The target is a pyridoxamine 5'-phosphate oxidase N-terminal domain-containing protein from Amycolatopsis.

Target sequence: MSGIELSQDVTDRLGKEAVAWLVTVNAKGQPQASPVWYLWHGGALWVQSQPDVGKTRNIGTNPKVAFHLDGDGRGGGIVSIDATAELGGTPSEGYREAYAAKYEHLITGALKTTVEGFFDDYSVPIAITPARVRAW

Starting minibinder: LLDELERLLNEFEAIPEDDLAGRNVYALRIFKVFDEIILAELAAGISSGSGRSSYEQSVYRRAVRVMKRYVI

Computed backbone of the complex, before any changes:
């Protein structure tokens, strides 16, 4: 909703790169970084999660997250995003089609399921609204 | 690529289950190699599951398990 605008260079990378790191904070205040699939859509980053896992529990108690692309391994290619996360948001129209366009080769080719079956399994959308972006 | 995927899986499995940070790093490496394999098969026109030996299928099943638990 009241997210910031991202540059074309950043949005191009978000459309192209398959995995990012999502950092959530657990109940003891410990940041935990985990790899996620994601989609930039309708002004938010969306992660599809299974219910009742570490990241959903962490977000349920602390909505402050960080989202970070993998970089180039040499300190460049950085996209670092401070954000807030909300469980169970409603993506705008065209979301499932866009998500499938990004990941269908893995959903059907690796997971051996349909796009519908994937969303039935990874049924919890997480809406991540950027507050600050650093990229270089 | 299949040999590299199996090597990464073996190393992943040697990481203690309570070393989540270590497991997450290897899970990402496993995902990247497996993604390359799937993209190469798609480019070559190979349908999923077609022509795979039982050994290849067992390695891929291990990789899928890691992806489902640690990456998605």
């Amino acid at each position: 909703m009241s997210g910031i605008e991202l540059s074309q260079d950043v949005t191009d990378r978000l459309g192209k790169e398959a995995v990012a790191w999502l950092v959530t904070v657990n109940a003891k205040g410990q940041p935990q970084a985990s790899p996620v699939w994601y989609l930039w859509h309708g002004g938010a980053l969306w992660v599809q999660s299974q219910p009742d896992v570490g990241k959903t529990r962490n977000i349920g108690t602390n909505p402050k997250v960080a989202f970070h692309l993998d970089g180039d391994g040499r300190g460049g290619g950085i996209v670092s995003i401070d954000a807030t996360a909300e469980l169970g948001g409603t993506p705008s129209e065209g979301y499932r089609e866009a998500y499938a366009a990004k990941y269908e080769h893995l959903i059907t080719g690796a997971l051996k399921t349909t796009v519908e079956g994937f969303f039935d399994d990874y049924s919890v959308p997480i809406a991540i609204t950027p507050a600050r972006v650093r990229a270089w | 690529l299949l040999d590299e995927l199996e090597r990464l899986l073996n190393e992943f499995e040697a990481i203690p289950e309570d070393d989540l940070a270590g497991r997450n790093v290897y899970a990402l490496r496993i995902f990247k190699v497996f993604d390359e394999i799937i993209l190469a098969e798609l480019a070559a026109g190979i349908s999923s599951g077609s022509g795979r030996s039982s050994y290849e299928q067992s390695v891929y099943r291990r990789a899928v398990r890691v992806m489902k638990r640690y990456v998605i």

Every binding outcome here, like every structure, comes from a computed model of the interface rather than a measurement.

What does Ser54→Pro, in the binder's third helix, do?

Prediction: The change is predicted to be neutral. Neither residue makes steady contact with the target. The starting design remains the parent, the best design so far, on which each new variant is built.

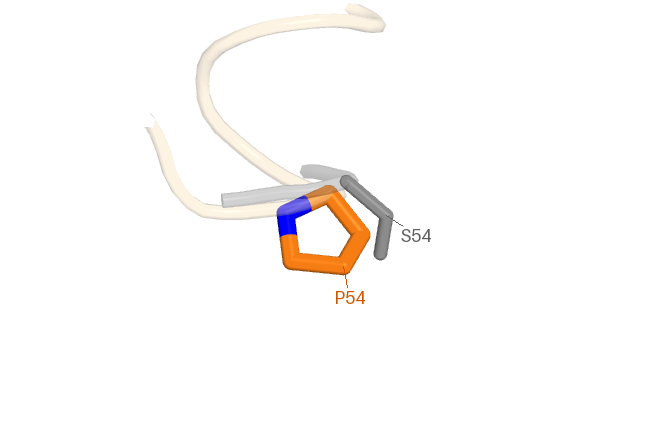
Ser54→Pro, with the old side chain gray and the new one orange; target residues, blue in close-ups, are too distant to appear here. These views use one predicted model apiece and draw its polar contacts as dashes; the text follows the consensus of the predictions, so the two can differ.

How does Leu28→Phe, in the second helix, fare?

Prediction: Predicted affinity rises sharply. Leucine rests against target Val19 and Trp21, while phenylalanine keeps both and also reaches Ala20, Pro35 and Asp70. The broad ring probably covers this largely nonpolar patch more fully. This variant becomes the parent.

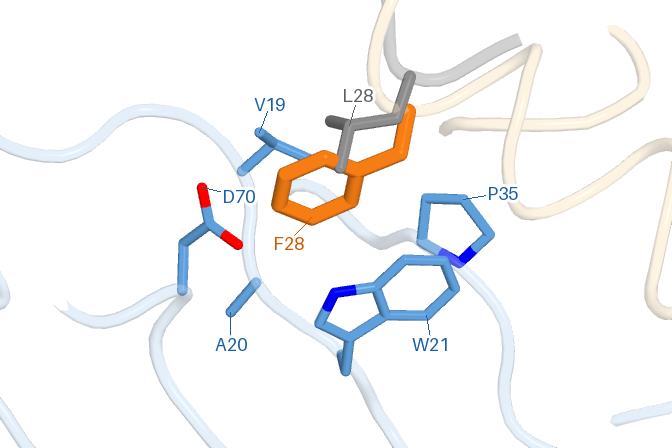
Leu28→Phe beside target Val19, Ala20, Trp21, Pro35 and Asp70.

What follows from Met67→Val in the third helix?

Prediction: It is predicted to be tolerated, but is not kept. Methionine lies against target Trp37 and Leu111, whereas the shorter valine only grazes Trp37. That packing appears dispensable.

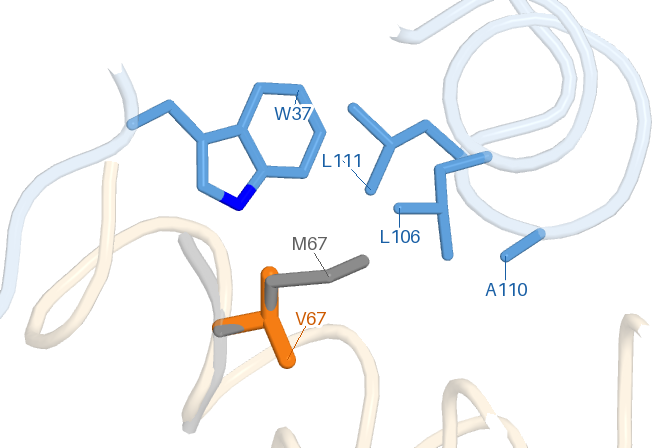
Met67→Val with target Trp37, Leu106, Ala110 and Leu111.

Does Phe31→Val, in the second helix, alter the ranking?

Prediction: The variant ranks about level with the parent, which stays. The ring touches target Ala18, Val19, Trp37 and Leu106, and valine retains only Val19. New packing elsewhere, including binder Asp35 against target Leu106, may compensate.

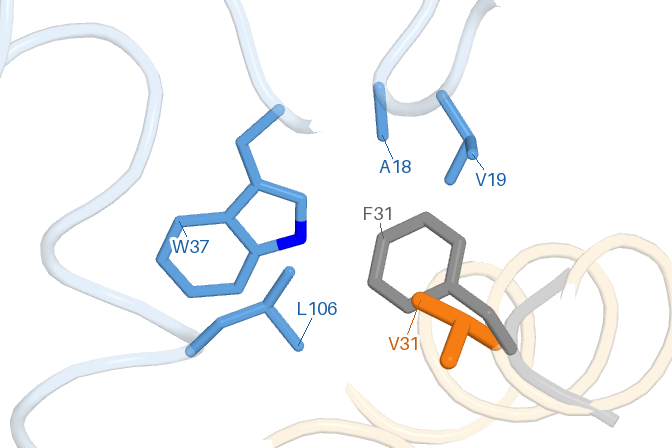
Phe31→Val with target Ala18, Val19, Trp37 and Leu106.

What about Leu42→Tyr, farther along that helix?

Prediction: This change is predicted to improve binding and is carried forward. Leucine scarcely reaches target His105. Tyrosine packs against both His105 and Glu104 and hydrogen-bonds to the latter, so its length and hydroxyl group seem to suit this polar stretch of target helix.

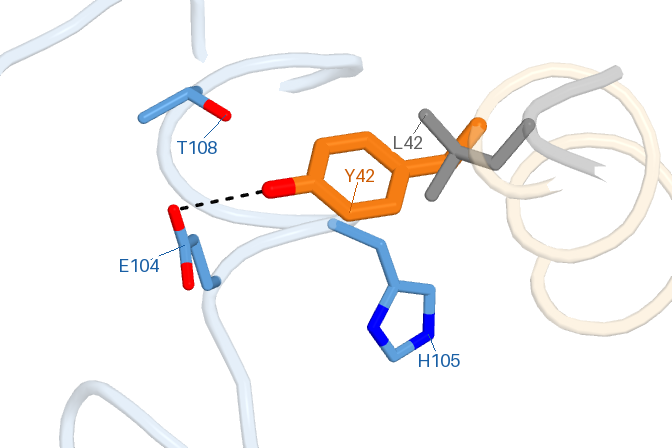
Leu42→Tyr near target Glu104, His105 and Thr108.

How does the design respond to Leu2→Tyr in the first helix?

Prediction: Predicted affinity falls steeply, and the change is dropped. Neither residue has a steady target contact, so direct interactions do not explain it. A few contacts vanish elsewhere, including a backbone hydrogen bond between binder Val71 and target Trp37, perhaps because the binder's own packing shifts.

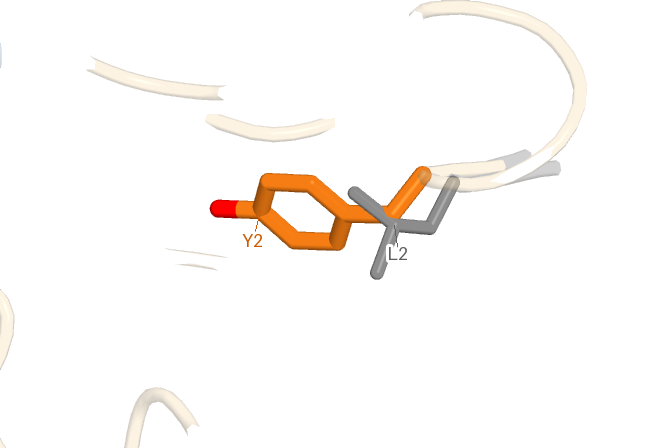
Leu2→Tyr, with no target residue close enough to show.

What happens when Ile38→Val in the second helix joins Ser47→Asp and Ser48→Val in the following loop?

Prediction: Together they are predicted to be beneficial, and all three enter the parent. Val38 keeps isoleucine's contacts with target His105, Leu106 and Ala110. Asp47 forms a salt bridge with target Lys112, which serine only brushed. Position 48, unengaged in the previous parent, now meets target Gly109 and makes a backbone hydrogen bond to Lys112. Better anchoring of the loop is a plausible cause, though no change is tested alone.

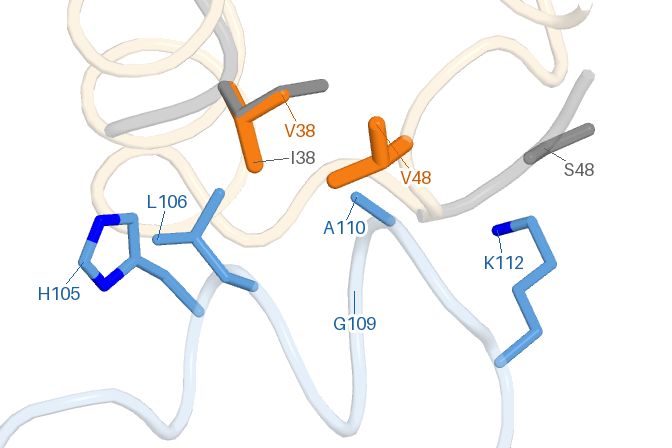
Ile38→Val and Ser48→Val with target His105, Leu106, Gly109, Ala110 and Lys112.

Where does Gly49→Asp, in the same loop, leave the design?

Prediction: It ranks lower, so glycine stays. Neither residue holds a target contact, but neighbouring binder Val48 loses its links to target Gly109 and Lys112. Glycine's backbone freedom may let the loop settle against the target.

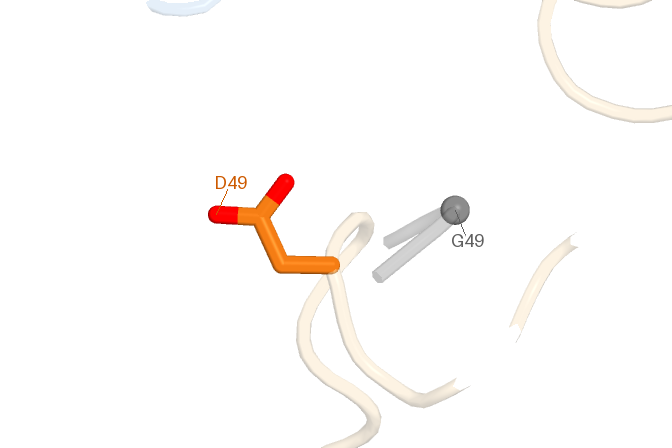
Gly49→Asp, with the parent laid onto the variant's pose and no target residue within range.

What is the effect of Arg65→Glu in the third helix?

Prediction: Predicted affinity holds about steady, and the parent is retained. The charge reverses, but neither side chain engages the target.

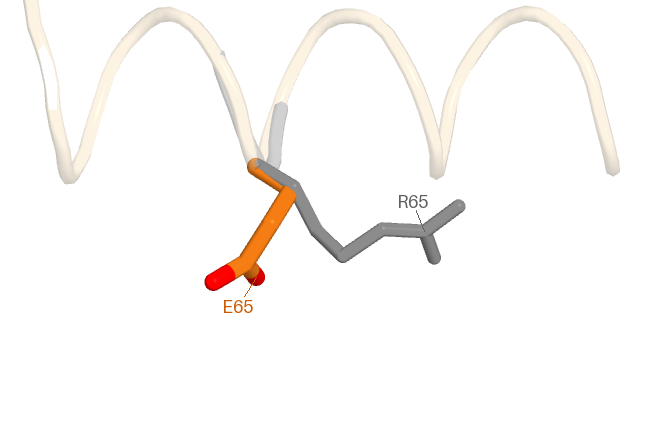
Arg65→Glu, with no target residue near enough to draw.

How does Val71→Lys, at the end of the third helix, compare with the parent?

Prediction: It is predicted to be severely damaging and is discarded. Valine sits against target Pro35 while its backbone hydrogen-bonds with Val36 and Trp37. The variant cannot be placed reliably on the target, so its contacts are unknown. A long, charged side chain may be hard to accommodate against this nonpolar stretch of strand.

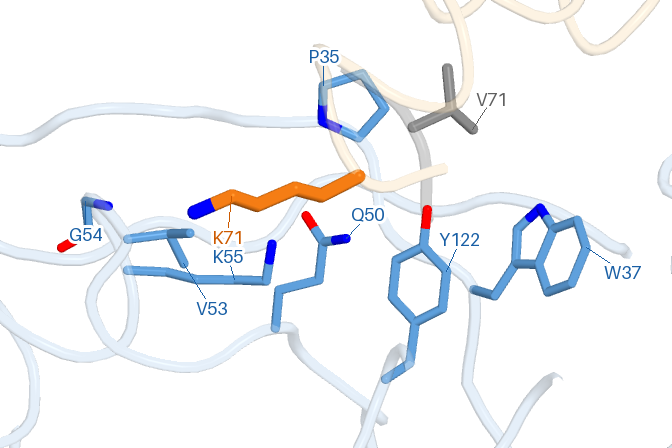
Val71→Lys laid onto the parent's pose, near target residues including Pro35, Trp37, Lys55 and Tyr122.

What comes of combining Asn24→His in the second helix, Val48→Leu in the loop and Val71→Met in the third helix?

Prediction: The variant ranks far lower and is set aside. In the parent, Asn24 touches target Trp21, Ser34 and Pro35 and hydrogen-bonds to the backbone of Ala33. Binder Val48 meets target Gly109 and Lys112, and binder Val71 meets the target strand at Pro35. All three replacements are larger and might crowd these sites, but no dependable pose emerges and none can be singled out.

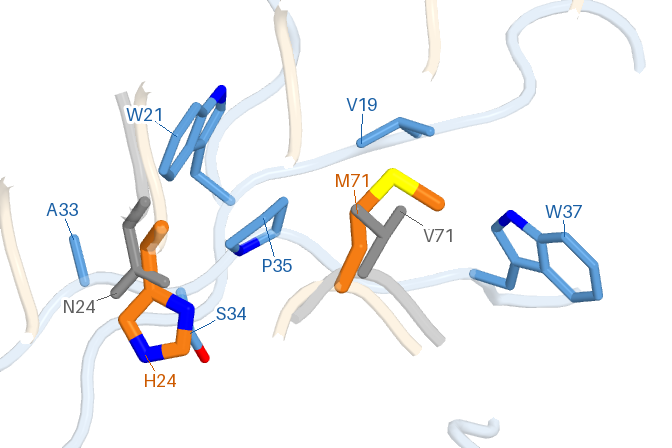
Asn24→His and Val71→Met with target Val19, Trp21, Ala33, Ser34, Pro35 and Trp37.

Do Ser54→Pro, Val59→Ile and Arg65→Glu, all in the third helix, make a difference together?

Prediction: The set is predicted to be neutral and is not adopted. None of these positions steadily touches the target before or after.

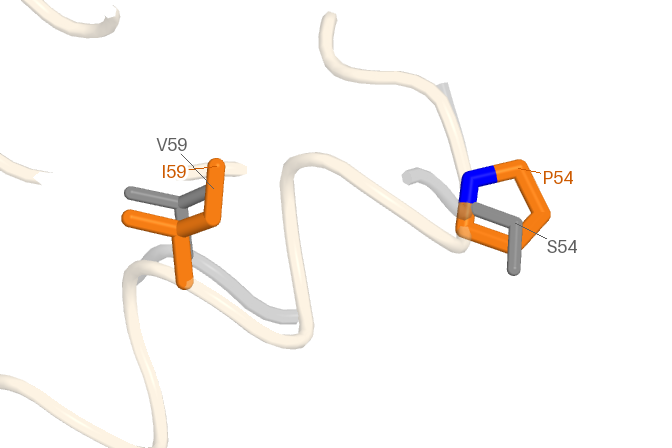
Ser54→Pro and Val59→Ile, with no target residue in range.

What does Met67→Leu do in the third helix?

Prediction: Predicted affinity is essentially unchanged, and methionine stays. It contacts target Trp37, Leu106 and Leu111, while leucine just skims the first two. As with valine, looser packing here seems to cost little.

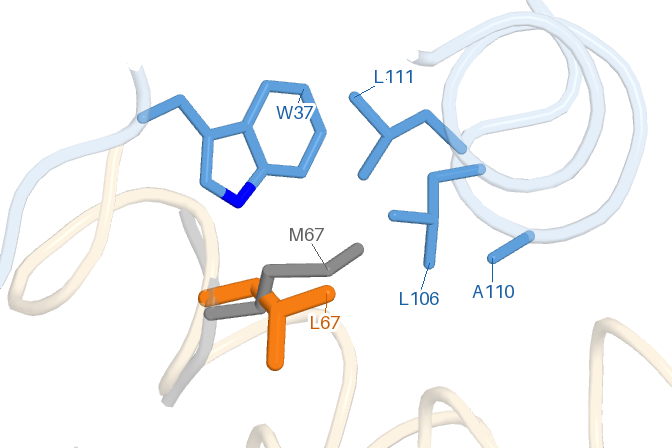
Met67→Leu beside target Trp37, Leu106, Ala110 and Leu111.

How do Phe28→His, Phe34→Leu and Tyr42→Pro fare together in the second helix?

Prediction: They are predicted to impair binding and are not kept. His28 retains target Val19, Trp21 and Pro35, loses Ala20 and hydrogen-bonds to Asp70. Leu34 gives up target Ala110, and Pro42 loses tyrosine's hold on target Glu104, His105 and Gly109. Binder Val48 also disengages. Proline may distort the helix as well as remove contacts, though its share is not isolated.

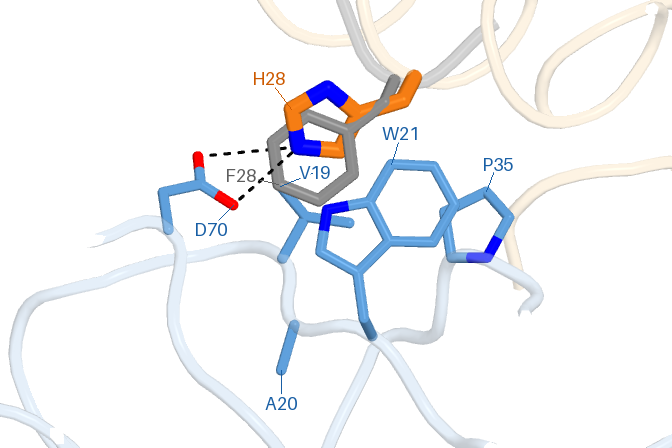
Phe28→His with target Val19, Ala20, Trp21, Pro35 and Asp70.

And Phe31→Ala, Phe34→Val and Leu39→Phe, in that same helix?

Prediction: This combination is predicted to be deleterious, so the parent stands. Ala31 keeps only a faint touch on target Val19, and Val34 trades packing against target Ala110 for glancing contact with it and Leu106. Phe39 meets target His105 as leucine did, while binder Tyr42 loses its hydrogen bond to target Glu104. Since valine alone is tolerated at position 31, the cost may come from shrinking it further or from the accompanying changes.

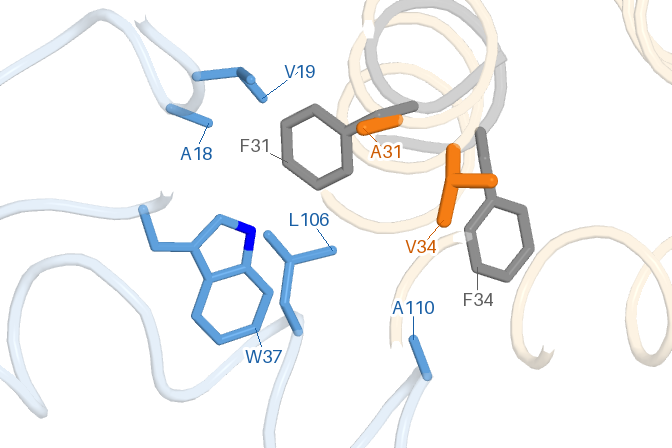
Phe31→Ala and Phe34→Val with target Ala18, Val19, Trp37, Leu106 and Ala110.

What results from Glu13→Asp in the first helix?

Prediction: The variant ranks alongside the parent and does not replace it. The side chain shortens but keeps its charge, with no lasting target contact in either form.

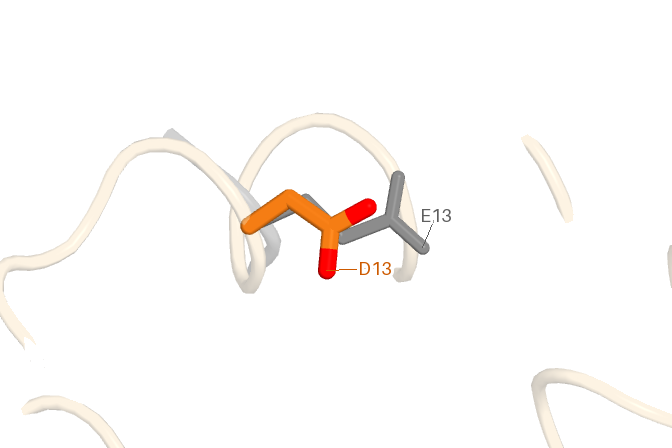
Glu13→Asp, too far from the target for any of its residues to appear.

What happens with Met67→Trp and Lys68→Val in the third helix, plus Ile72→Tyr at the binder's tail?

Prediction: Predicted affinity falls greatly, and none is carried forward. In the parent, these positions collectively cover target Trp37, Leu106, Leu111, Phe118 and Tyr122, and binder Lys68 makes a backbone hydrogen bond to the last. The variant has no trustworthy pose. Two bulky rings may overfill this hydrophobic area, but the valine could also contribute.

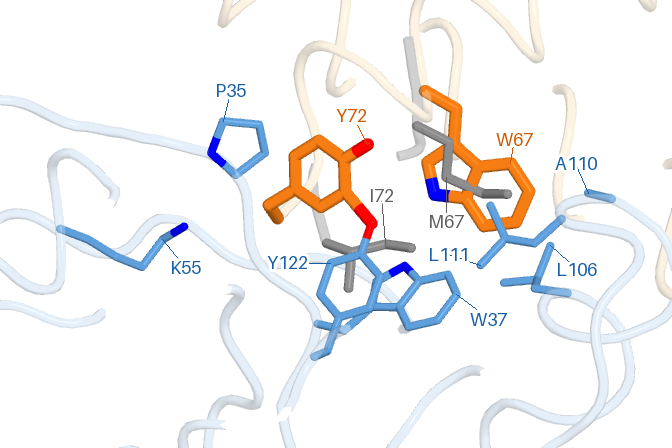
Ile72→Tyr and Met67→Trp near target residues including Trp37, Leu106, Leu111 and Tyr122.

Where does a variant with Phe28→His and Leu39→Phe in the second helix and Val71→Ile in the third rank?

Prediction: It ranks about the same, leaving the parent in place. His28 again keeps most of phenylalanine's packing and hydrogen-bonds to target Asp70, while Phe39 preserves the contact with target His105. Ile71 lies against target Pro35, Val36 and Trp37, without valine's backbone hydrogen bonds. Unless effects cancel here, His28 and Phe39 are probably not the main liabilities in their earlier combinations.

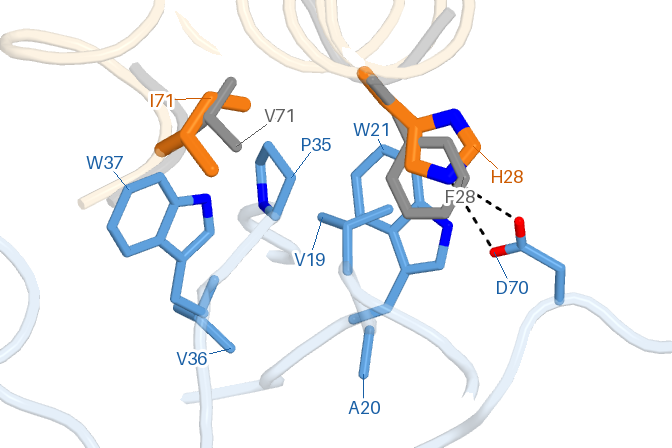
Phe28→His and Val71→Ile with target Val19, Ala20, Trp21, Pro35, Val36, Trp37 and Asp70.

How does Ser58→Tyr, in the third helix, affect the design?

Prediction: It is predicted to be tolerated, without a gain that would carry it forward. Despite its greater reach, tyrosine, like serine, finds no steady partner on the target.

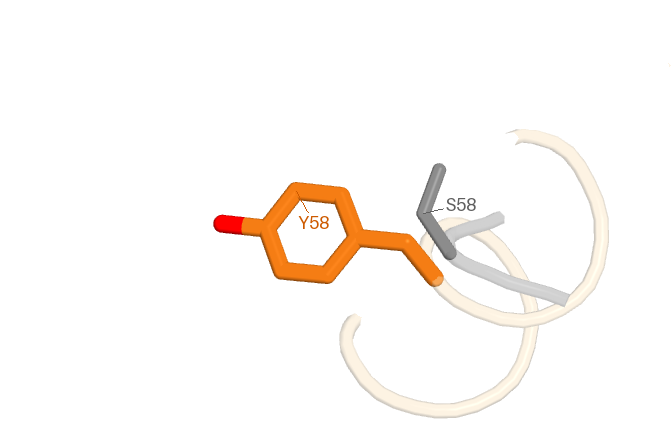
Ser58→Tyr, with no target residue close enough to include.

The best design overall carries Leu28→Phe, Ile38→Val, Leu42→Tyr, Ser47→Asp and Ser48→Val, and ranks far higher than the start in predicted binding.

Final sequence: LLDELERLLNEFEAIPEDDLAGRNVYAFRIFKVFDEIVLAEYAAGIDVGSGRSSYEQSVYRRAVRVMKRYVI

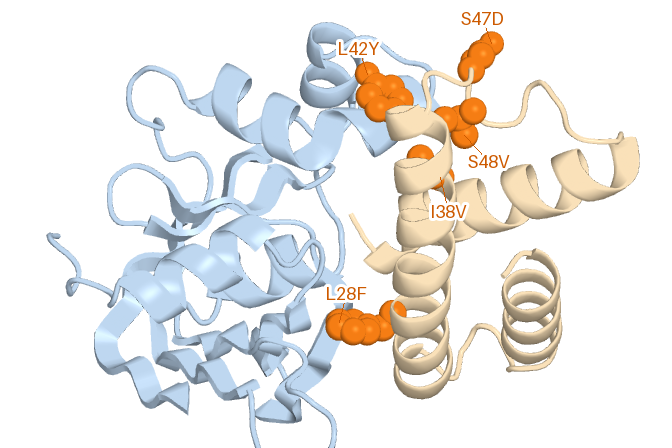
The final complex, with the target pale blue, the binder pale orange and side chains that differ from the start as orange spheres.

Against this target, the predictions favor an aromatic ring at binder position 28, spread over target Val19, Trp21 and Pro35, and a tyrosine at 42 that reaches target Glu104 and His105. They also favor Val38, Asp47 and Val48 as a set, placing an acid beside target Lys112 and small hydrophobic groups along the adjoining target helix. Binder Asn24, Phe34, Lys68 and Ile72 supply further contacts and look prudent to keep, though they are changed only in combinations. Position 71 appears to suit a branched, nonpolar valine or isoleucine, while 31 and 67 accept valine despite losing contacts.

The predictions argue against lysine at 71 and, less certainly, against proline at 42, removing the rings at 31 and 34 together, or enlarging several closely packed residues at once. They also favor keeping binder Leu2 and Gly49, which make no steady target contact but may help position the residues that do.